The target is NR2C2AP from Bugula neritina, with this sequence: MNVLQCVTIAYFKQALRLPEALTALIILMAPFHSLCQQAVGKKDGSENLNPSPSFVSKVSSVLNKDSKTYGKQYLFDGSEETCWNSDAGDLQWVIVKFEGIVSFSQIHLQFQGGFSCSQCTVFCNLDGDHFKEIQKIYPADDNKQQIFTLDSTATGKSIKLLFEQPTDTYGRIIVYNMDFLCSS

The starting antibody Fv, numbered sequentially along each of VH and VL, is: VH: QVQLVQSGAEVKKPGASVKVSCRASGYTLRYGSTSWVRQAPGQGLEWMGWILEFFDDEDYSQKLQGRVTMTTDTSTNTVYMELRTLQSDDTAVYYCARPLAYSLSTSDGSYKIVWGQGTTVTVSS VL: DVVMTQSPLSLPVTLGQPASISCRSSQSLTYNDRYTFLNWFQQGPGQSPRRLIYKGSNRDSGVPDRFSGSGSGTDFTLKISRVEAEDVGVYYCMQTFQDDRTFGGGTKVEIK

A model of the two together, with the target as the first chain:
């Protein structure tokens, strides 16, 4: 919802001729902010009125090392036609590192069914010298965007997801969309 | 009983490299980080960086970026710190440090840090 | 870089008396009034460093309760309520706010 709210507001601004001040107020009233809705390679050219903080990412593996087709950038580009596709292995993971301290209470994940996991451990690193387990989440093995609300707000400089108990026999993980969201 | 045992003292010439080892006993390196701190004679402490092998993650001080590399050998439970292109002001005691026990379980940060005994590196012509 | 300034540089103290060490940072180390990115370390003569305090005010396991940390923003204090002979050494603050950690210059505590 919150990522779609930002895109929706940009669309309504164009179609309904909303003033900039009212558009900014509507964005500020949104219940959740995306931390990772930044185009690595622009999605649609529209300006994000509430930009996400800067971050870099790292993944455990990429299928055949083909980062052009299956690279980490496709986790965060907002396209359901592109994905990160891991190589074979039973301990796949994603790290997201922000330039500053962020808080989040919700995780959005969209897998390819058959290439998901039944358990995912969420880690957060605030102090920079160890990851602390925040909680476990339990994805369904399907193609739907899934929303996981954390028990409490987590705060850190980096986030890691460890995908456990993969549903693919060879331990491949395919993710079309990943995001971390904070409440306003 | 957890101990960190560092390699012995080294004397090097300017321009050389040094590789200091830090071996953990009574503890597996798999999930913990190893930090490195140095102290020049008569000076304060200087943070050098850390490595977290399980998550394939590391960070180095800006001052030393490009000259320092940290690696891990899990088969010998050892972390290495290599400092290249040594200068006389790299003369120092080098310390490694790790959490006493680390797991991927949730913790509130109440853990004890174990320190190696230090390794003296002297850079002189 | 975050600059950490300690005072005093040298602190002679009578056994059994309190000691207070100041640490000032060039930028705030407090986030959302909840998280403090400051640790305190102790180094006895000829010894490896030891962490005493993490996150501004939390004592590590095995640290005597005569040690306490306090402060917020840019100003932090380590207090020793009653100095004992074993407390001799150099005390360092360190910020963990930026990934590029920096120590203060140290405060040498001595028994006079």
């Amino acid at each position: 919802m919150n990522v779609l709210q930002c895109v929706t507001i940009a669309y309504f601004k164009q179609a309904l001729r909303l003033p900039e001040a009212l558009t900014a107020l509507i964005i500020l009233m949104a219940p959740f902010h995306s931390l990772c809705q930044q185009a690595v390679g622009k999605k649609d050219g529209s300006e994000n009125l509430n930009p996400s903080p800067s971050f870099v990412s790292k993944v455990s593996s990429v299928l055949n090392k083909d980062s052009k087709t299956y690279g980490k950038q496709y986790l965060f580009d907002g396209s359901e036609e592109t994905c990160w596709n891991s190589d074979a292995g039973d301990l796949q993971w994603v790290i997201v590192k922000f330039e500053g301290i962020v808080s989040f209470s919700q995780i959005h994940l969209q897998f390819q069914g058959g290439f998901s996991c039944s358990q995912c451990t969420v880690f957060c690193n605030l102090d920079g010298d160890h990851f602390k387990e925040i909680q476990k989440i339990y994805p369904a093995d399907d193609n739907k965007q899934q929303i996981f609300t954390l028990d409490s707000t987590a705060t850190g400089k980096s986030i890691k997801l460890l995908f456990e108990q993969p549903t693919d026999t060879y331990g491949r993980i395919i993710v079309y969309n990943m995001d971390f969201l904070c409440s306003s | 009983q957890v101990q960190l045992v560092q390699s012995g003292a080294e004397v090097k010439k300017p321009g050389a490299s040094v590789k200091v080892s830090c071996r953990a006993s009574g503890y597996t390196l798999r999930y913990g980080s190893t930090s490195w701190v140095r102290q020049a004679p008569g000076q304060g402490l200087e943070w050098m960086g850390w490595i977290l092998e399980f998550f394939d993650d590391e960070d180095y001080s800006q001052k030393l970026q490009g000259r320092v590399t940290m690696t891990t050998d899990t088969s010998t439970n050892t972390v290495y710190m290599e400092l290249r292109t040594l200068q006389s002001d790299d003369t120092a005691v080098y310390y490694c440090a790790r959490p006493l026990a680390y797991s991927l379980s949730t913790s509130d940060g109440s853990y004890k840090i174990v320190w190696g005994q230090g390794t003296t590196v002297t850079v002189s012509s | 870089d975050v600059v950490m300034t300690q005072s005093p540089l040298s602190l002679p103290v009578t056994l059994g008396q309190p000691a207070s060490i100041s640490c000032r940072s060039s930028q705030s180390l407090t986030y959302n009034d909840r998280y403090t990115f400051l640790n305190w370390f102790q180094q006895g003569p000829g010894q490896s460093p030891r962490r005493l305090i993490y996150k501004g005010s939390n004592r590590d396991s095995g640290v005597p309760d005569r040690f306490s940390g306090s402060g917020s923003g840019t100003d932090f204090t380590l207090k020793i309520s009653r100095v004992e002979a074993e407390d001799v050494g150099v005390y360092y603050c360190m910020q963990t706010f930026q990934d590029d950690r920096t120590f203060g210059g140290g405060t040498k505590v001595e028994i006079k």

All structures and outcomes here are computed predictions, and none has been measured.

The first candidate is VH Phe55Met, and predicted binding is about the same. In CDR-H2, the phenylalanine rests against target Phe123, Phe131 and Lys160. The methionine lies against target Lys58 and Ile95 instead, while VL Lys55 picks up a contact with target Leu126. A long, flexible hydrophobic side chain can apparently trade one set of neighbours for another. With nothing gained overall, the starting sequence remains our working design.

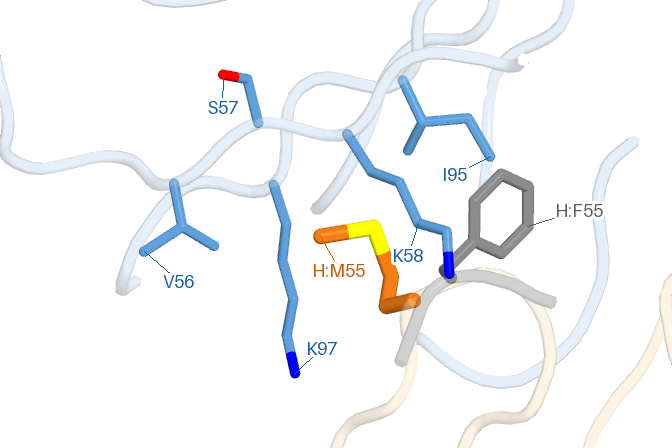
VH Phe55Met is shown with the old binder laid onto the new pose, the old side chain gray, the new one orange, and target Val56, Ser57, Lys58, Ile95 and Lys97 blue. These views use one predicted model apiece and draw its polar contacts as dashes; the text follows the consensus of the predictions, so the two can differ.

Next comes VH Ser105Gly, which is predicted to bind more weakly. Neither residue at this CDR-H3 position keeps a contact with the target, and the candidate even gains a salt bridge from VH Asp59 to target Lys97, so the contacts do not explain the loss. Glycine may make the loop more flexible and costlier to order. We keep the serine.

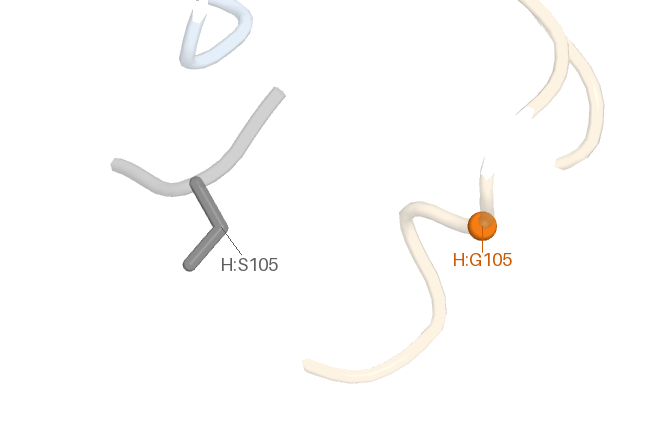
VH Ser105Gly appears with the old binder laid onto the new pose and no target residue near enough to draw.

With VH Leu52Gln + VH Phe55Ile + VL Tyr31Arg, predicted affinity falls sharply. In the working design, both VH residues lean on target Phe131, while VL Tyr31 lies against target Ile101 and Thr155 and hydrogen-bonds to the backbone of that isoleucine. The candidate cannot be placed reliably, so its contacts are unknown. Losing aromatic rings and bringing polar groups up to hydrophobic surfaces is a plausible cause, but we cannot blame any single change.

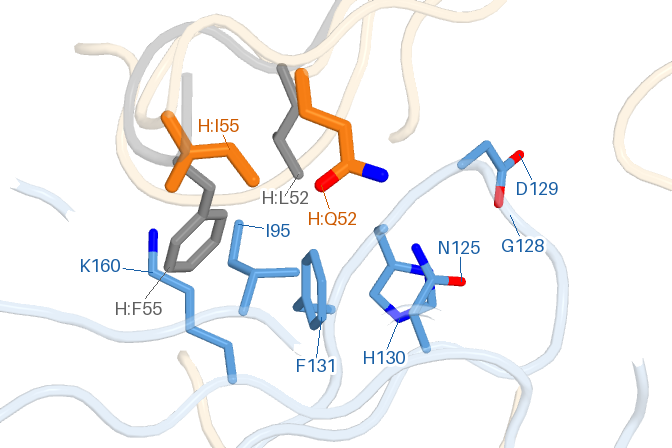
VH Leu52Gln + VH Phe55Ile are laid onto the earlier pose, near target Ile95, Asp129, His130, Phe131 and Lys160.

VH Phe55Val, on its own, is predicted to be severely damaging. No dependable binding geometry emerges, but the comparison with methionine is instructive. Valine is short and branches right beside the backbone, so it probably cannot span the distance to target Phe123 and Phe131 or find other partners as methionine does. This position seems to need reach as well as hydrophobicity.

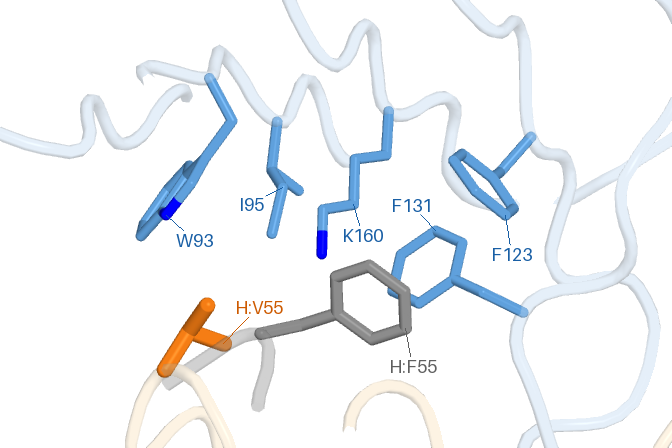
VH Phe55Val is drawn with target Trp93, Ile95, Phe123, Phe131 and Lys160.

Back in CDR-H3, VH Leu104Arg is predicted to impair binding. The leucine sits against the ring of target Phe123, and where the arginine would settle is uncertain. A compact nonpolar side chain likely suits that ring better than a charged group that is expensive to pull out of water. The leucine stays.

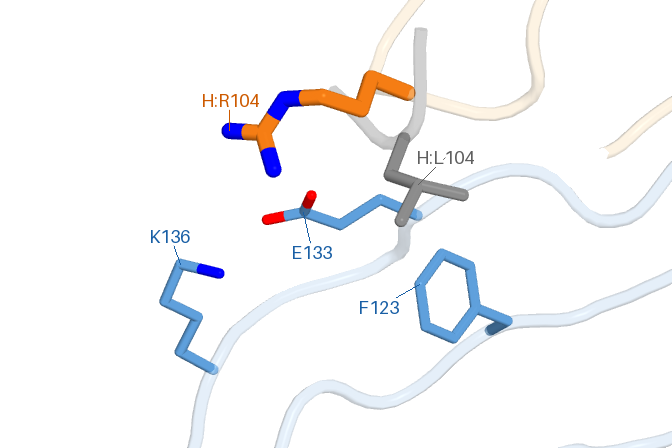
VH Leu104Arg is shown beside target Phe123, Glu133 and Lys136.

For VH Asp57Gln + VL Phe37Tyr, predicted binding is far weaker. The aspartate forms a salt bridge with target Lys97, and the CDR-L1 phenylalanine touches target Ile101 and Leu126. Glutamine removes the charge, while tyrosine adds a hydroxyl beside nonpolar side chains. Either could hurt, but they arrive together and the modelled complex is too uncertain to separate them.

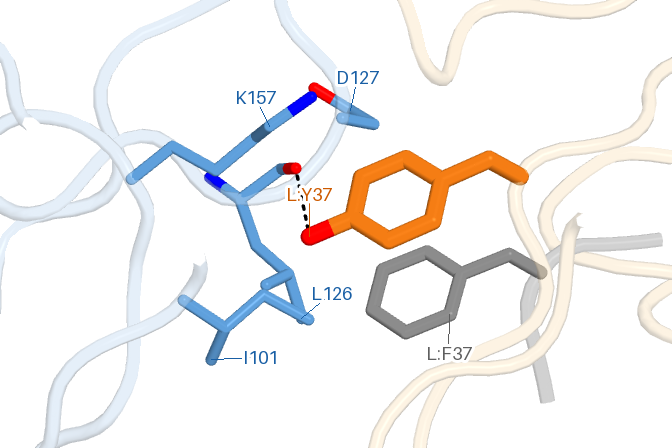
VL Phe37Tyr appears among target Ile101, Leu126, Asp127 and Lys157.

The candidate carrying VH Phe54Leu is predicted to bind much more weakly. This CDR-H2 phenylalanine contacts target Leu162, and with leucine the antibody has no trustworthy placement. Since leucine is also hydrophobic, the size or flat shape of the ring may be what matters, perhaps by supporting the loop itself.

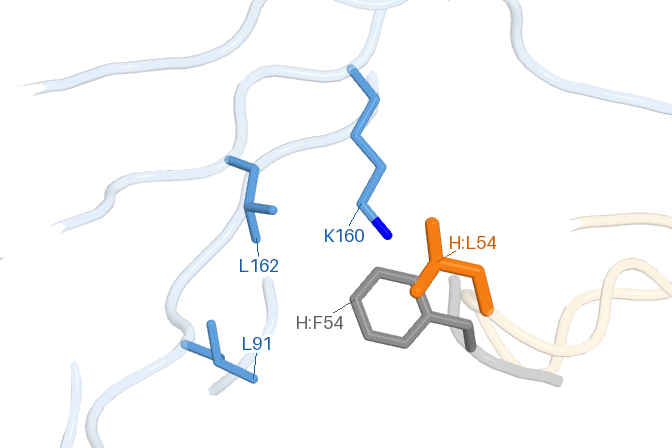
VH Phe54Leu is laid onto the earlier pose with target Leu91, Lys160 and Leu162.

In CDR-L3, VL Phe97Asp is predicted to impair binding greatly. The phenylalanine covers target Ile101 with its ring and hydrogen-bonds to target Lys157 through its backbone. An aspartate might look attractive near a lysine, but it gives up the ring and would put a charge beside the isoleucine. That reading is an inference, because the new arrangement is unresolved. We are still working from the starting sequence.

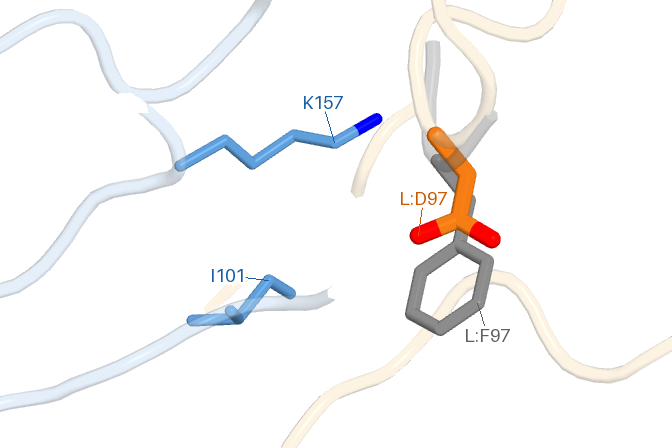
VL Phe97Asp is drawn next to target Ile101 and Lys157.

In the same loop, VL Asp99Thr is predicted to bind more tightly. The aspartate's salt bridge to target Lys157 disappears, and the threonine only grazes that lysine. The gains turn up elsewhere: VH Ser33 makes a backbone-to-backbone hydrogen bond with target Asp129, and target Lys160 now engages both the backbone of VH Phe55 and the charge of VH Asp56. Releasing the VL salt bridge may let VH seat itself better. This candidate becomes the working design.

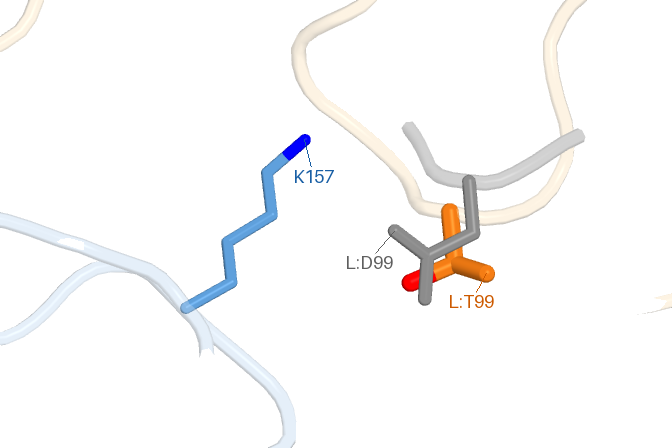
VL Asp99Thr is shown with target Lys157.

On that background we add VH Phe54Tyr, and predicted affinity rises. By now the phenylalanine only brushes target Lys160, and the tyrosine does the same, so direct contacts offer no explanation. Taken with the leucine result, this suggests a preference for an aromatic ring, with the hydroxyl perhaps suiting a partly exposed site. The tyrosine is carried forward.

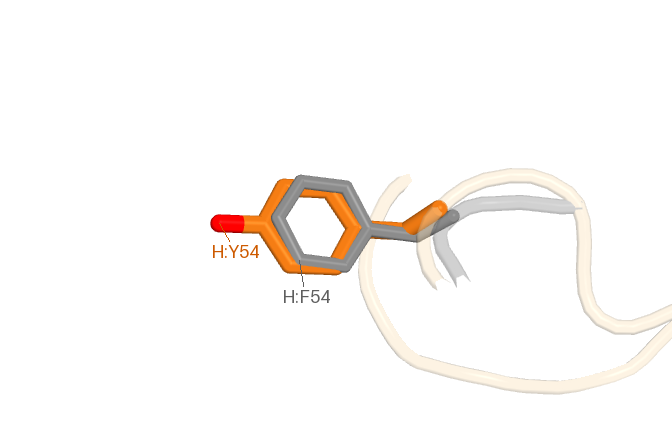
VH Phe54Tyr is shown with no target residue close enough to include.

VH Thr106Arg, in CDR-H3, is predicted to be strongly damaging. Neither threonine nor arginine holds a lasting contact with the target. However, VH Leu104 loses its contact with target Phe123, and the salt bridge from VH Asp56 to target Lys160 breaks. The harm looks indirect, possibly through a shift in the loop, and the working design is unchanged.

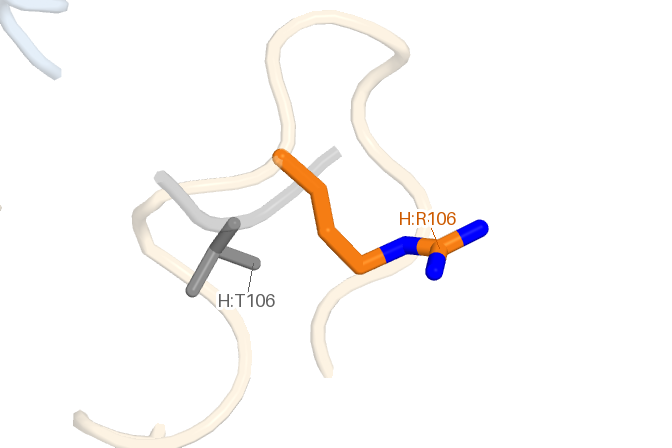
VH Thr106Arg appears without any target residue in drawing range.

Now take VH Pro99Val + VH Thr106Arg, which is predicted to improve binding over the working design. The proline, at the base of CDR-H3, has no persistent target contact, whereas valine rests against target Asp129. The arginine now skims target Lys132, Glu133 and Ile134. Meanwhile VH Tyr102 gives up its contact with target His130 and its hydrogen bond to the backbone of target Phe131.

So adding the valine turns a very unfavorable candidate into a favorable one, perhaps because removing proline's backbone constraint lets the loop accommodate the arginine. We never see the valine alone, so we cannot say whether the arginine contributes. Both changes enter the working design.

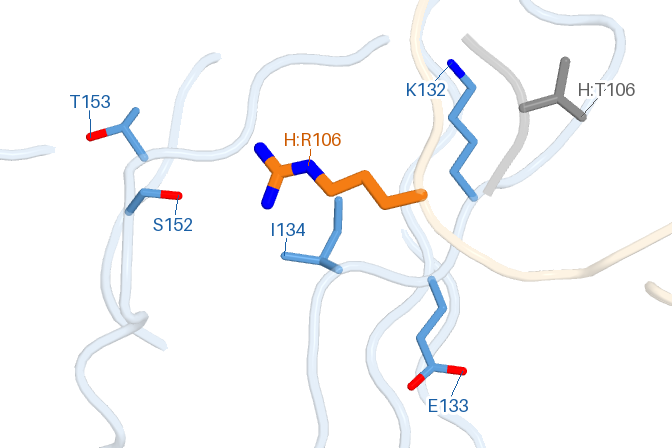
VH Thr106Arg is shown with the old binder laid onto the new pose, near target Lys132, Glu133, Ile134, Ser152 and Thr153.

The combination VH Ser107Asp + VH Gly109Ser + VL Tyr31Phe leaves predicted affinity essentially level. In CDR-H3, a faint contact with target Lys132 vanishes at position 107 and appears at 109, while VH Arg106 settles against target Ile134. In CDR-L1, dropping the hydroxyl removes the hydrogen bond that the tyrosine now makes to target Ser103, but the ring keeps target Ile101 and Thr155 and adds target Val102. These small exchanges may cancel, and the candidate is set aside.

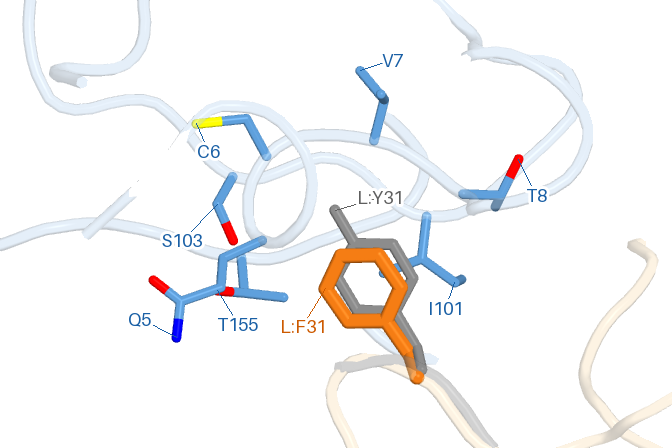
VL Tyr31Phe appears with the old binder laid onto the new pose, among target residues including Gln5, Ile101, Ser103 and Thr155.

Tried alone, VH Gly109Ser is predicted to be tolerated, with no clear gain. The serine just reaches target Lys132, where glycine has no regular contact, and the backbone of VH Asp108 gains a hydrogen bond to the same lysine. Such bonds to a flexible lysine may be worth little when water can make them too. We retain the glycine.

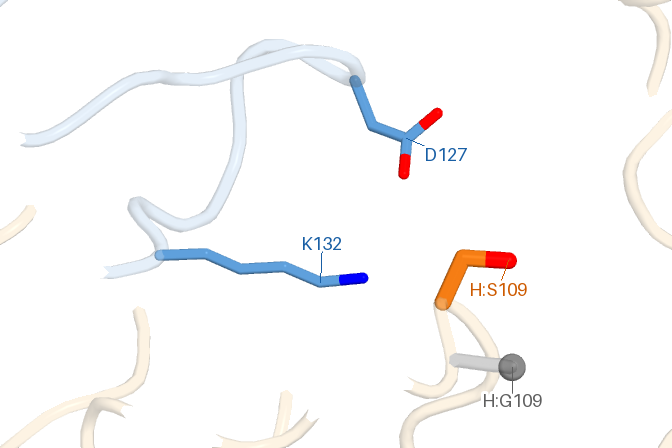
VH Gly109Ser is drawn with target Asp127 and Lys132.

With VH Ala101Val + VH Ser107Asp + VL Tyr31Phe, predicted binding is stronger. The CDR-H3 alanine makes no sustained contact, but the larger valine reaches target His130. The aspartate, like the serine before it, only brushes target Lys132. The VL phenylalanine holds on to target Ile101 and Thr155 without the hydrogen bond to target Ser103. The valine is the likeliest source of the gain, since the other changes have already appeared in a neutral combination, though no candidate isolates it. All three join the working design.

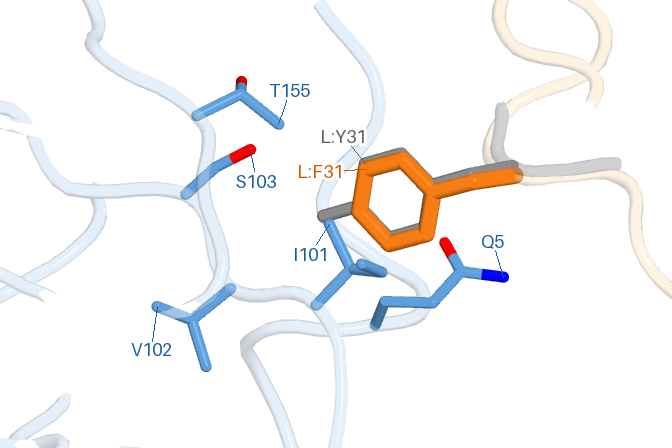
VL Tyr31Phe is shown beside target Gln5, Ile101, Val102, Ser103 and Thr155.

Returning to CDR-H2, VH Asp56Asn makes little difference to predicted binding. Both residues lie against target Trp93, hydrogen-bond to it, and use their backbone to bond with target Lys58. The salt bridge to target Lys160 becomes a hydrogen bond. Asparagine has nearly the same shape, and the charge seems dispensable. The working design keeps its aspartate.

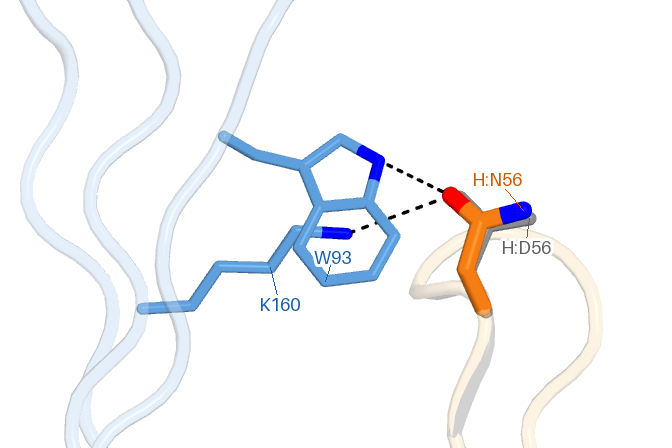
VH Asp56Asn appears with target Trp93 and Lys160.

At the same position, VH Asp56Tyr is predicted to bind about as tightly as the working design. Tyrosine loses the salt bridge to target Lys160 and the hydrogen bond to target Trp93, but spreads across target Leu91 and Trp93, so added packing may offset the lost polar bonds. Aspartate, asparagine and tyrosine all lean on that tryptophan and keep the backbone bond to target Lys58, which may be what counts here. The change is not adopted.

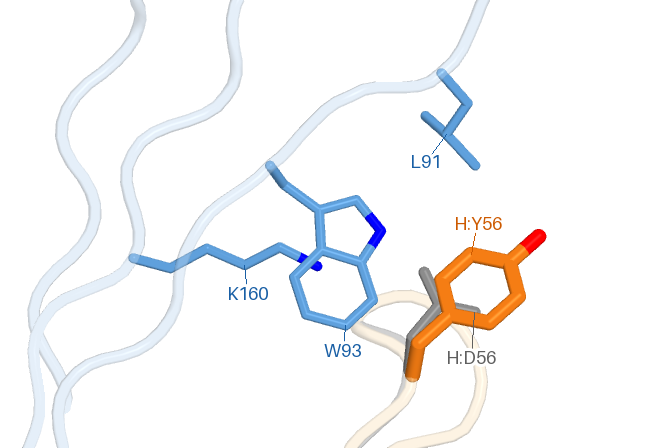
VH Asp56Tyr is drawn with target Leu91, Trp93 and Lys160.

The best design overall therefore carries VH Phe54Tyr + VH Pro99Val + VH Ala101Val + VH Thr106Arg + VH Ser107Asp + VL Tyr31Phe + VL Asp99Thr. It is predicted to bind far more tightly than the starting antibody, and its interface is modelled with confidence.

Its sequence is: VH: QVQLVQSGAEVKKPGASVKVSCRASGYTLRYGSTSWVRQAPGQGLEWMGWILEYFDDEDYSQKLQGRVTMTTDTSTNTVYMELRTLQSDDTAVYYCARVLVYSLSRDDGSYKIVWGQGTTVTVSS VL: DVVMTQSPLSLPVTLGQPASISCRSSQSLTFNDRYTFLNWFQQGPGQSPRRLIYKGSNRDSGVPDRFSGSGSGTDFTLKISRVEAEDVGVYYCMQTFQTDRTFGGGTKVEIK

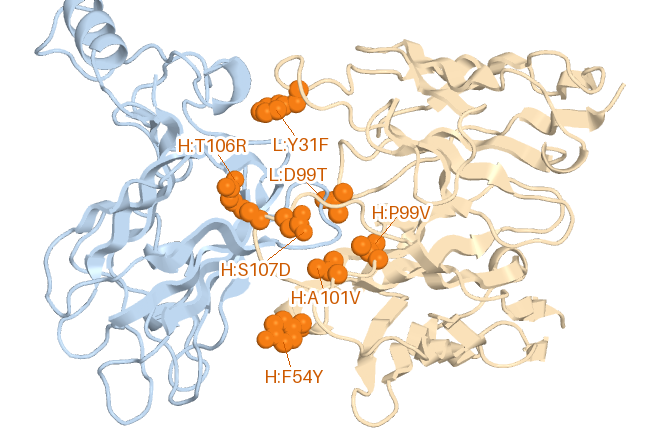
The whole final complex is shown with the target pale blue, the binder pale orange and the side chains that differ from the start as orange spheres.

What, then, does this target want from a binder? The predictions favor hydrophobic cover for target Phe123 and Phe131, supplied by VH Leu52, VH Leu104 and a long side chain at VH position 55, either phenylalanine or methionine. Next door, VH position 54 does best with an aromatic ring, preferably tyrosine. Along the target loop from Gly128 to His130, VH Ser33, Trp50 and Tyr111 provide contacts, and the favored combinations add valines at VH positions 99 and 101. On the VL side, the predictions favor keeping aromatic rings at positions 31, 35, 37 and 97, over the patch formed by target Ile101, Leu126 and Thr155.

Charge is more selective. In the final model, VH Asp57, Glu58 and Asp59 pair with target Lys58 and Lys97, although their individual worth is untested. VH position 56 accepts neutral residues that still contact target Trp93, and VL position 99 does better with threonine than with a salt-bridging aspartate.

The predictions argue against a short, branched residue at VH position 55, leucine at VH position 54, glycine at VH position 105, and charges in place of VH Leu104 or VL Phe97. They support arginine at VH position 106 only in the company of VH Val99, so changes within CDR-H3 are best judged together.